The target was FlgC, a protein of the rod in the bacterial flagellar basal body. Its site was a largely helical surface with a few loop and strand residues at the margin, and the binder was a nanobody.

Target sequence: MSFLTGMEVAASGLSAQRTRLDVTASNLANAETTRTAEGGPYQRRQVIFEARRAEDFGRQLDGAVRRVDVSDIEVDAVTPGRLVYDPGHPDADLEGYVQMPNVDVVEEMTEMVMASRSYEANATSFETLKNMAQRALSIG

Starting nanobody: QVQLVESGGGLVQPRGSLRLSCAASGFTSNNYVVSWYRQAPGKEREMVSTILVAVGVINYSDSVKGRFTISRDNAKNTVYLHMNSLKPEDTAVYYCNAFDGASYPWGQGTQVTVSS

Predicted starting complex, target first:
């Protein structure tokens, strides 16, 4: 495995975790958005990941070396949000309840912390491999 | 043991500005989210702004967007809430909170009063 393939795997991890952070940030920003342009409350988004085989010099490497790609960002239209009693709210129903987004703040923050840790691990790996490649070239 | 200390609250005139500080200690890394919340009398505590300290991913509630800015100084382990264009409805006790995946400590709160 070359340094370039290792750097590609780390870079794919950085990109995937950054997308995860951005989606989580959007969910948090809309955790109390009870009315969207489409009508009804904001519905949380989730990132769908796909592992793909890494290649070195035009050859696929067998299963032990994988990169991570974002395959999709999906809307969760199934999980209901909380109902909150607030009869004065402009989005309250006839019984005085407001349908909140299906965003759980603690779960989203947990995702952010996990993604941040993974991002830092991938950044460290990338920098280590880059430094090793630079040292190898400068010796010659 | 994680600890948070808020400071910077006070009395301010409408359209004035104020800077709140949340000093954090006891974290072993920057992989945590700091959040500012506020609670007005008779109301539930509401989120105002968040920042993921390690990467700088920031969020604001709609009620403060464009008027408040959250920032960090990692050398001092401090998060700031810069509040501009203050309105009487911003009057509340402001709390900071941190979350690192395991613990969820709160500060003691700092009072912000915007005169009517």
């Amino acid at each position: 495995m070359s340094f370039l393939t290792g750097m590609e795997v780390a870079a794919s991890g950085l990109s995937a975790q950054r997308t995860r952070l951005d989606v989580t940030a959007s969910n948090l920003a809309n955790a109390e958005t009870t009315r969207t342009a489409e009508g009804g409350p904001y519905q949380r988004r989730q990132v769908i990941f796909e592992a793909r085989r890494a290649e070195d010099f035009g050859r696929q490497l067998d299963g032990a070396v994988r990169r991570v790609d974002v395959s999709d960002i999906e809307v969760d239209a199934v999980t209901p949000g909380r109902l909150v009693y607030d009869p004065g709210h402009p989005d309250a129903d006839l019984e005085g309840y407001v349908q909140m987004p299906n965003v759980d703040v603690v779960e989203e923050m947990t995702e952010m912390v996990m993604a941040s840790r993974s991002y830092e691990a991938n950044a460290t790996s990338f920098e280590t491999l880059k430094n090793m490649a630079q040292r190898a070239l400068s010796i010659g | 043991q994680v600890q948070l200390v808020e400071s910077g609250g006070g009395l301010v005139q409408p359209r004035g500005s104020l800077r709140l500080s949340c000093a954090a200690s006891g974290f072993t890394s920057n992989n945590y989210v700091v959040s500012w919340y506020r609670q007005a009398p008779g109301k539930e505590r509401e989120m105002v702004s968040t920042i993921l300290v390690a990467v700088g991913v920031i969020n604001y509630s709609d009620s403060v967007k464009g008027r408040f800015t959250i920032s960090r100084d990692n050398a001092k382990n401090t998060v700031y809430l810069h509040m501009n264009s203050l309105k009487p409805e911003d009057t509340a006790v402001y709390y900071c909170n941190a979350f690192d995946g395991a613990s969820y400590p709160w500060g003691q709160g700092t009072q912000v009063t915007v005169s009517s």

All structures and outcomes here were computed, and none was checked by experiment. Residues are numbered sequentially along each chain, not by an antibody scheme.

At the start, the binder's V33 (CDR1) and L52, V55 and V57 (CDR2) lay against a patch formed by the target's L21, M112 and S116. Binder N31 made hydrogen bonds at one edge, CDR3 reached target M109, T110 and R117, and framework M47 rested on target V105. Each variant was built on the best design so far, called the template, and compared with it.

The first edit, L52Y, replaced a CDR2 leucine that sat against target L21, M112 and S116. The variant was predicted to bind far worse and could not be placed reliably on the target. The space among these residues probably suited a branched aliphatic side chain better than a long, rigid phenol.

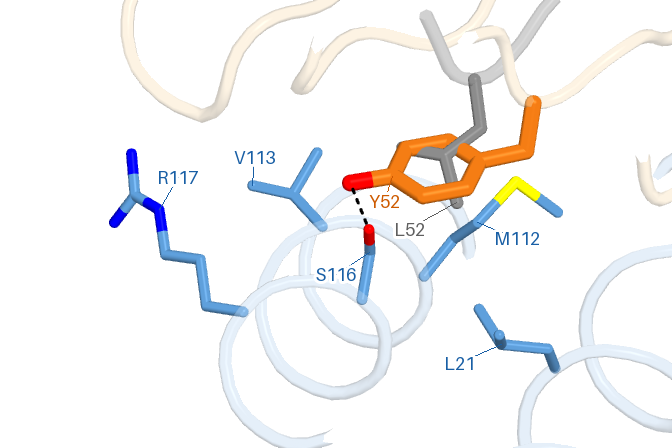
The binder edit L52Y near target L21, M112 and S116, with the old side chain in gray, the new one in orange and target residues in blue. Only one of the repeated predictions is pictured each time, with dashes for its possible hydrogen bonds; the description keeps to bonds found in a majority of the models.

V33M/N59D changed a valine resting on target M112 and a CDR2 asparagine that grazed target A25, L28 and A29. Predicted binding was much worse, with no dependable pose. Aspartate would have set a charge beside nonpolar side chains, although the longer methionine may also have contributed.

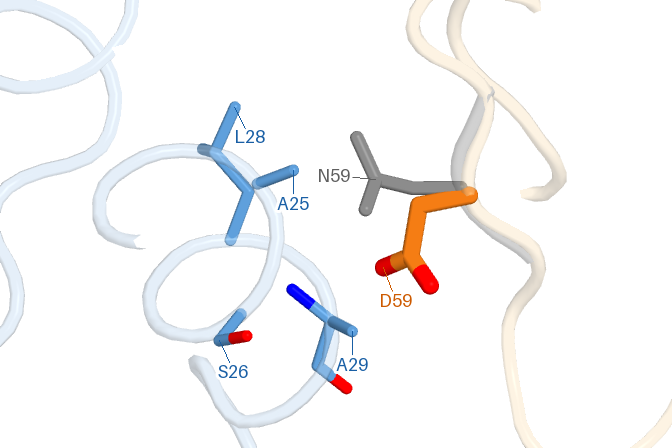
N59D, overlaid on the template's pose, beside target A25, L28 and A29.

In CDR3, F99N/G101V altered a phenylalanine lying on target M109 and T110 and a glycine just within reach of target V113. This variant was predicted to bind far worse, and its position was uncertain. Losing the ring's broad nonpolar face is a plausible cause, but the valine was not tested separately.

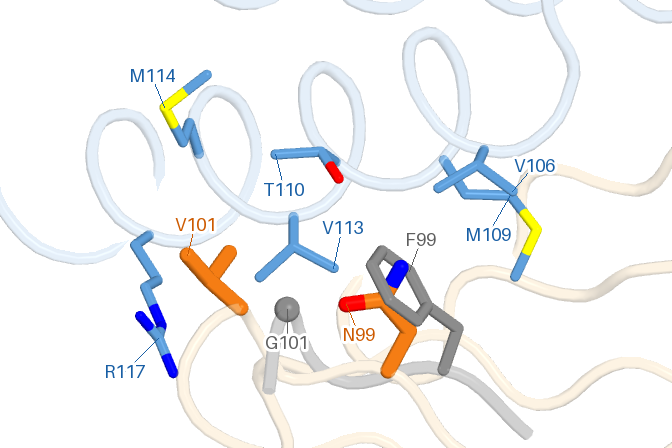
F99N/G101V with target M109, T110 and V113.

L52S/V57Y changed the leucine on target L21, M112 and S116 together with a valine that also touched M112. It was expected to bind much worse and yielded no trustworthy complex. Serine may have left a gap in the patch, while tyrosine may have crowded it.

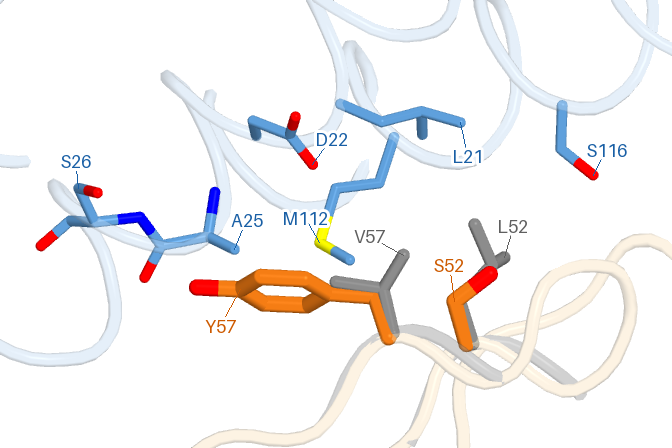
L52S/V57Y, overlaid on the template's pose, near target L21, M112 and S116.

Binder N31 donated or accepted hydrogen bonds with target S116 and E120 and leaned on R117. N31S/V57A shortened both it and the valine on target M112. The pair was predicted to bind far worse, without a settled pose. Each smaller side chain may have fallen short of its former partners.

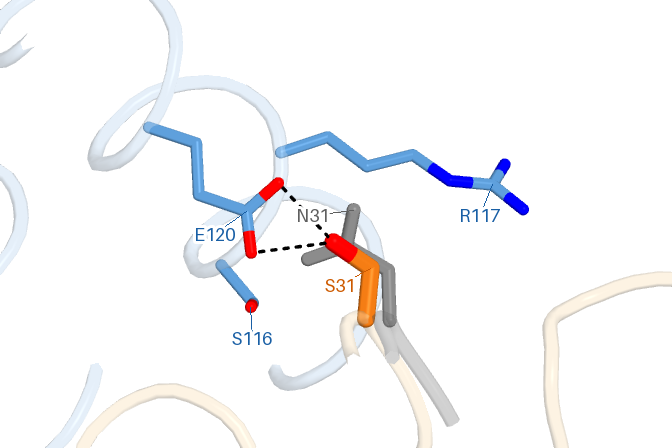
N31S with target S116, R117 and E120.

A54L/N59F enlarged two CDR2 residues that made only glancing contact, A54 with target S116 and E120, and N59 with target A25, L28 and A29. Predicted binding was about the same, so the template stayed. L54 settled against S116 and E120, and F59 against L21, D22, A25 and M112. Binder M47 and F99 also gained contacts, but N31 lost its hydrogen bond to S116 and its packing on S116 and R117. The gains and losses seem to have cancelled.

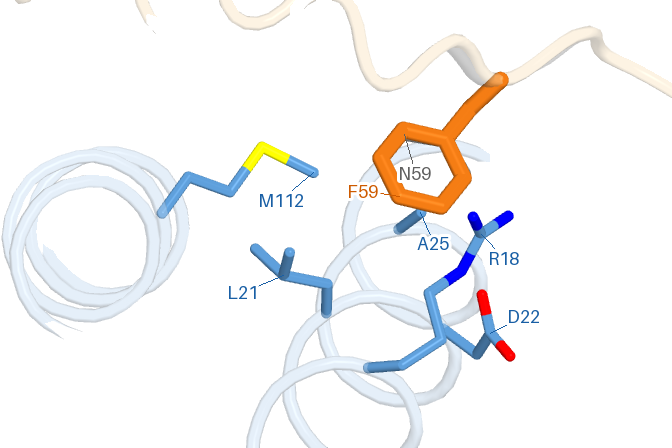
N59F near target L21, D22, A25 and M112, with the template overlaid on the variant's pose.

V33M/N59M put methionine in place of both the valine on target M112 and the asparagine near target A25, L28 and A29. The result was predicted to bind worse. M33 spread over M109, M112 and V113, and M59 covered A25, L28 and A29, while binder N31 slipped off S116. The added contacts do not explain the decline. Still, this variant differed from V33M/N59D only at position 59 and kept a defined pose, which suggests that a nonpolar side chain suited that spot better than a charge.

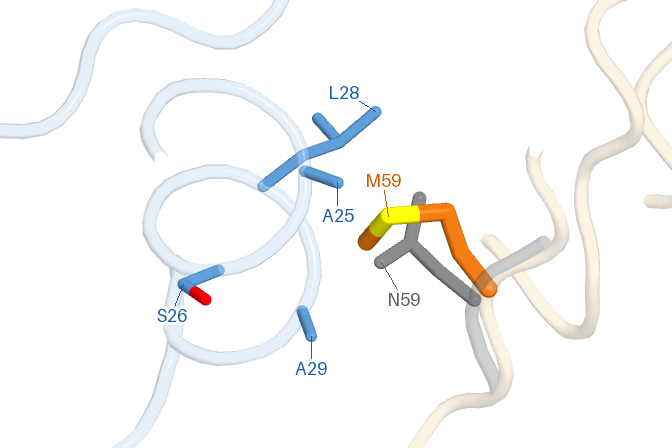
N59M beside target A25, L28 and A29.

S35E/T50D placed acids at a CDR1 and a CDR2 position, both of which had brushed target M109. The variant was predicted to bind far worse, and no reliable arrangement emerged. Carboxylates are costly to strip of water, and the nonpolar surface nearby probably offered little in return.

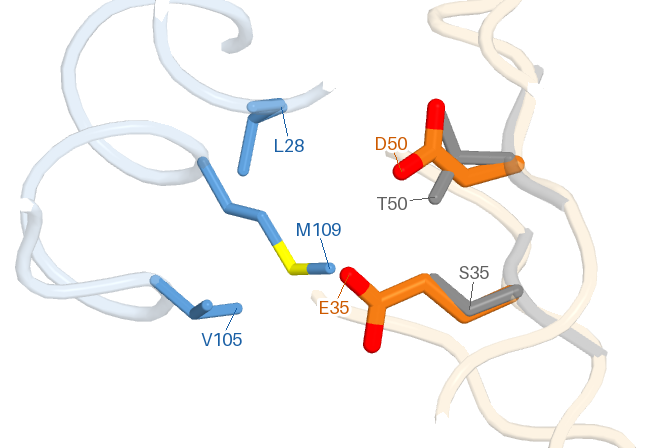
S35E/T50D, overlaid on the template's pose, near target L28, V105 and M109.

D100Y/G101Y returned to CDR3, where the backbone of D100 was hydrogen-bonded to target R117 and G101 skimmed target V113. Much worse binding was predicted, again with an uncertain pose. Adjacent aromatic rings may have been too bulky, or may have reshaped the loop.

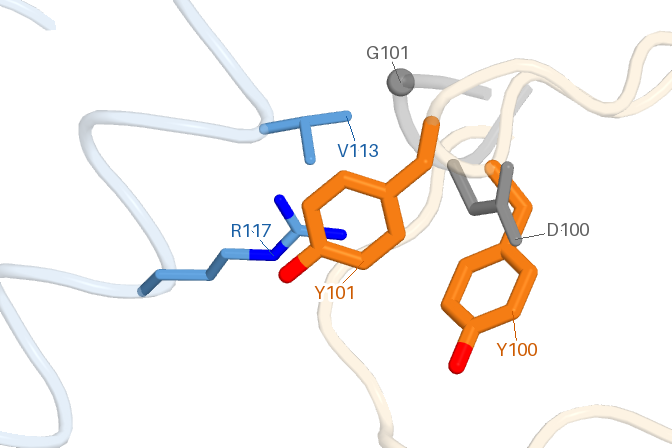
D100Y/G101Y, overlaid on the template's pose, with target V113 and R117.

G101L/A102E changed the same glycine by target V113 and its neighbour, an alanine with no lasting target contact. This variant was predicted to bind better and became the template. L101 lay on target T110 and V113, whereas E102 made no consistent contact, and the backbone bond from binder D100 to R117 was lost. Leucine probably filled space that glycine had left open, though a contribution from the glutamate cannot be excluded.

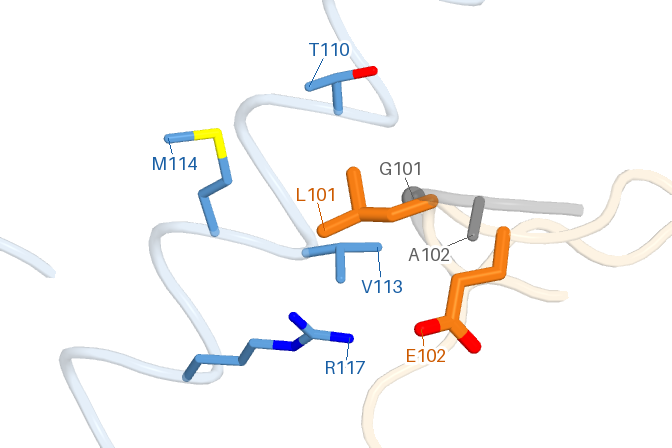
G101L/A102E with target T110, V113, M114 and R117.

N31Y/T50Y replaced the asparagine bonded to target S116 and E120 and a threonine that now lightly touched target L28. It was predicted to bind far worse than the new template and had no dependable placement. Tyrosine could hardly reproduce the asparagine's short-range hydrogen bonds, and either ring may have lacked room.

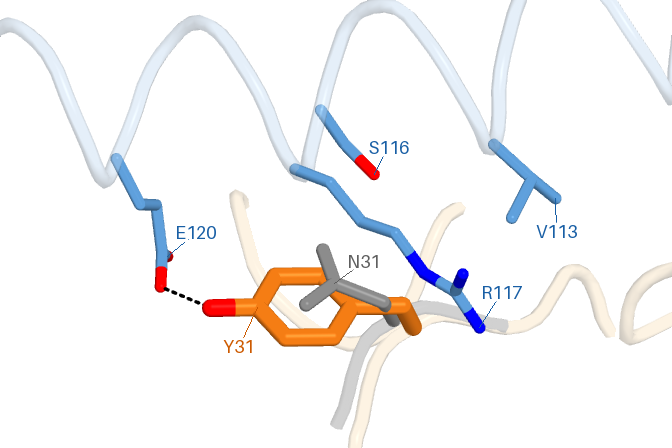
N31Y near target S116, R117 and E120.

L52F/V57A exchanged two CDR2 residues that shared target L21 and M112, with L52 also touching S116. Binding was predicted to be much worse, and the complex was poorly defined. A larger side chain at one position evidently did not make up for a smaller one at the other, perhaps because the patch required a particular shape.

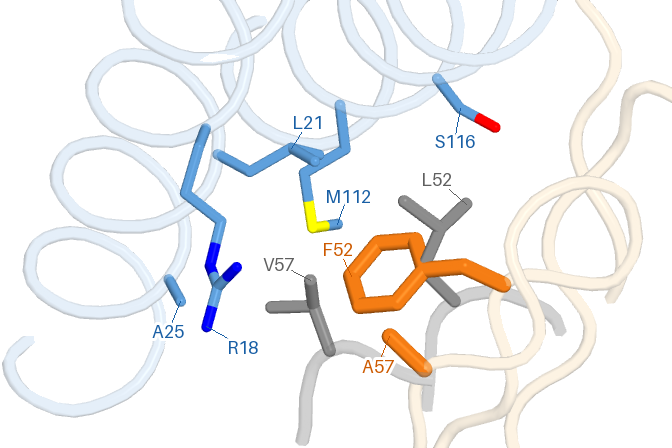
L52F/V57A with target L21, M112 and S116.

Y32L/Y104F replaced a CDR1 tyrosine at the fringe of target V113 and a CDR3 tyrosine resting on target V106. The pair was predicted to bind worse. L32 remained marginal, and F104 kept V106 while adding M109. These contacts leave the loss unexplained.

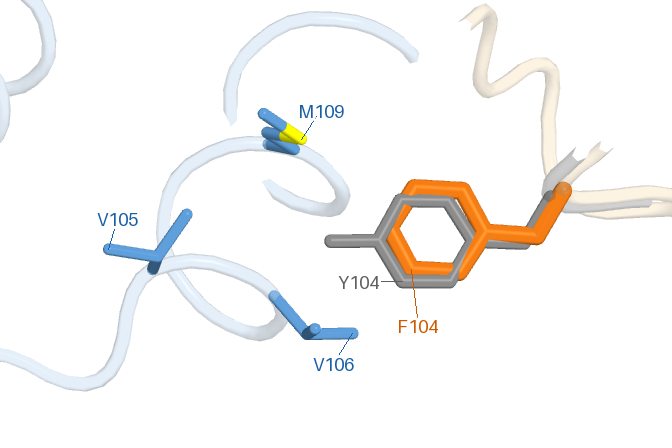
Y104F beside target V105, V106 and M109.

N31T/N59P changed the asparagine bonded to target S116 and E120 and the one that, in this template, lay on target A25 and A29. Predicted binding was worse. T31 touched V113 and R117 but formed neither hydrogen bond, P59 had no lasting contact, and binder V33 lost M112. The interface appeared to have loosened in several places, so neither edit could be singled out.

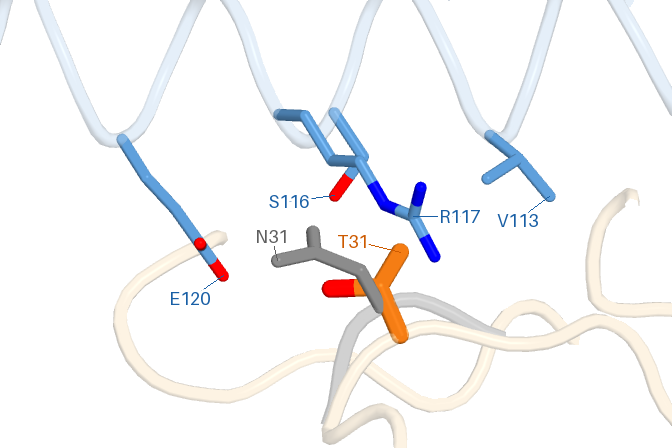
N31T with target V113, S116, R117 and E120.

N59D/F99H altered the asparagine on target A25 and A29 and the phenylalanine that now spanned target V106, M109, T110 and V113. The variant was predicted to bind far worse, with no credible pose. Both edits raised polarity against mostly nonpolar surfaces, a likely penalty at either position.

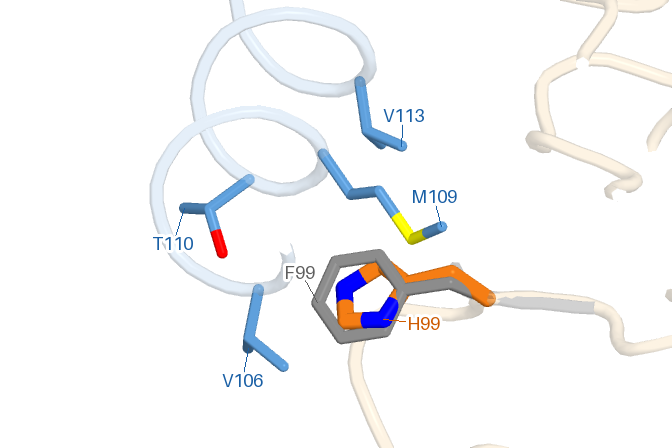
F99H, overlaid on the template's pose, among target V106, M109, T110 and V113.

F99Y/D100E made conservative changes to that same phenylalanine and to the aspartate, by then only loosely touching target V113 and R117. It was expected to bind worse. Y99 retained the ring's contacts and added a hydrogen bond to T110, while E100 drifted out of steady contact. The new bond may not have repaid the cost of burying a hydroxyl, or the glutamate may have been responsible.

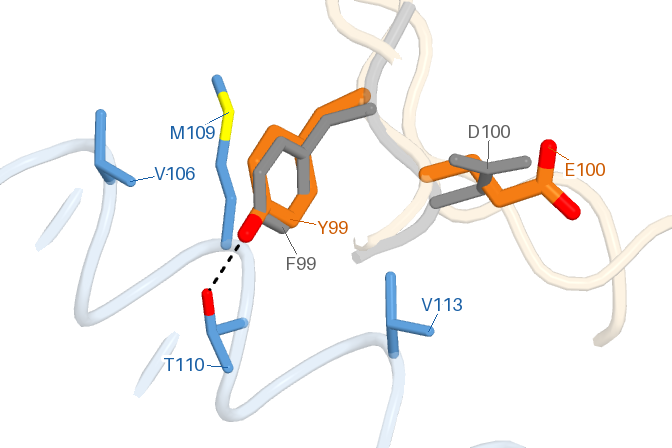
F99Y/D100E with target V106, M109, T110 and V113.

V55L lengthened a CDR2 valine that rested on target S116 in this template. The variant was predicted to bind better and was carried forward. L55 kept S116 and reached Y119, although binder L52 lost its contact with L21. As the only edit, the leucine accounted for the gain, probably by extending nonpolar packing to the tyrosine ring.

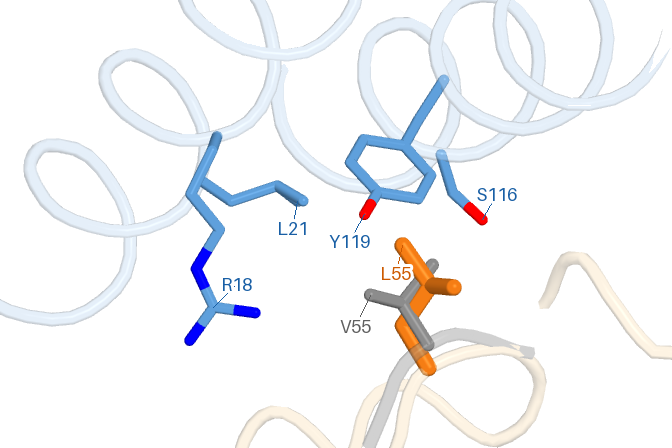
V55L near target L21, S116 and Y119.

S29D/N59V changed a CDR1 serine with no regular target contact and the asparagine on target A25 and A29. Better binding was predicted, and both edits were kept. V59 fitted against A25, L28 and A29, D29 stayed clear of the target, and framework E44 gained a salt bridge with target R82. A compact nonpolar side chain plausibly suited this alanine-rich surface, but the valine was never tested without the aspartate.

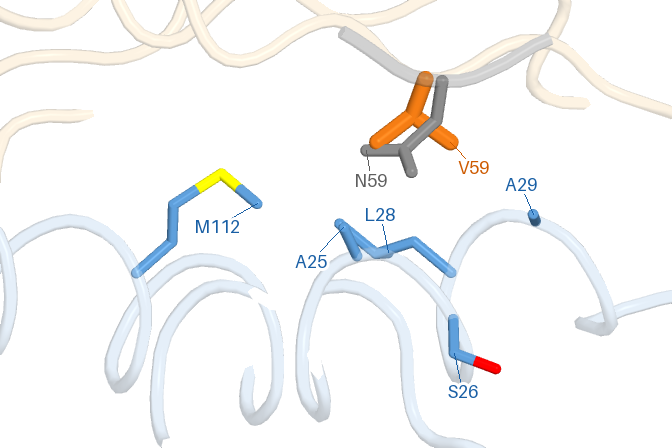
N59V beside target A25, L28 and A29.

That variant was the best overall. It carried S29D/V55L/N59V/G101L/A102E, had a confidently modelled interface, and was predicted to bind far better than the starting nanobody.

Final nanobody: QVQLVESGGGLVQPRGSLRLSCAASGFTDNNYVVSWYRQAPGKEREMVSTILVALGVIVYSDSVKGRFTISRDNAKNTVYLHMNSLKPEDTAVYYCNAFDLESYPWGQGTQVTVSS

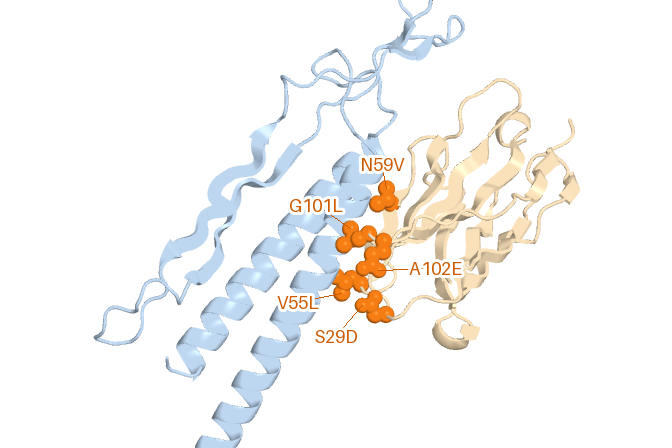
The whole final complex, with the target in pale blue, the binder in pale orange and side chains that differ from the start as orange spheres.

Against FlgC, the predictions favored closely fitted nonpolar side chains with polar contacts at the edges. Binder V33, L52 and V57 covered target M112, while F99 and Y104 covered V106 and M109. Variants that altered these residues all fared worse, although only L52 was changed alone. Position 31 appeared to need asparagine for its hydrogen bonds to target S116 and E120. In the final model, binder E44 paired with target R82, and the D100 backbone again bonded to R117.

The predicted gains came with aliphatic side chains around this core: leucine at binder position 55 reaching target Y119, leucine at 101 over T110, V113 and M114, and valine at 59 on A25, L28 and A29. Of these, only the first was isolated. The predictions argued against aromatic rings at 52, smaller or bulkier residues at 57, more polar residues at 99, and acids at 35, 50 or 59. Extra contacts alone did not ensure better predicted binding, particularly when N31 lost some of its hold on the target.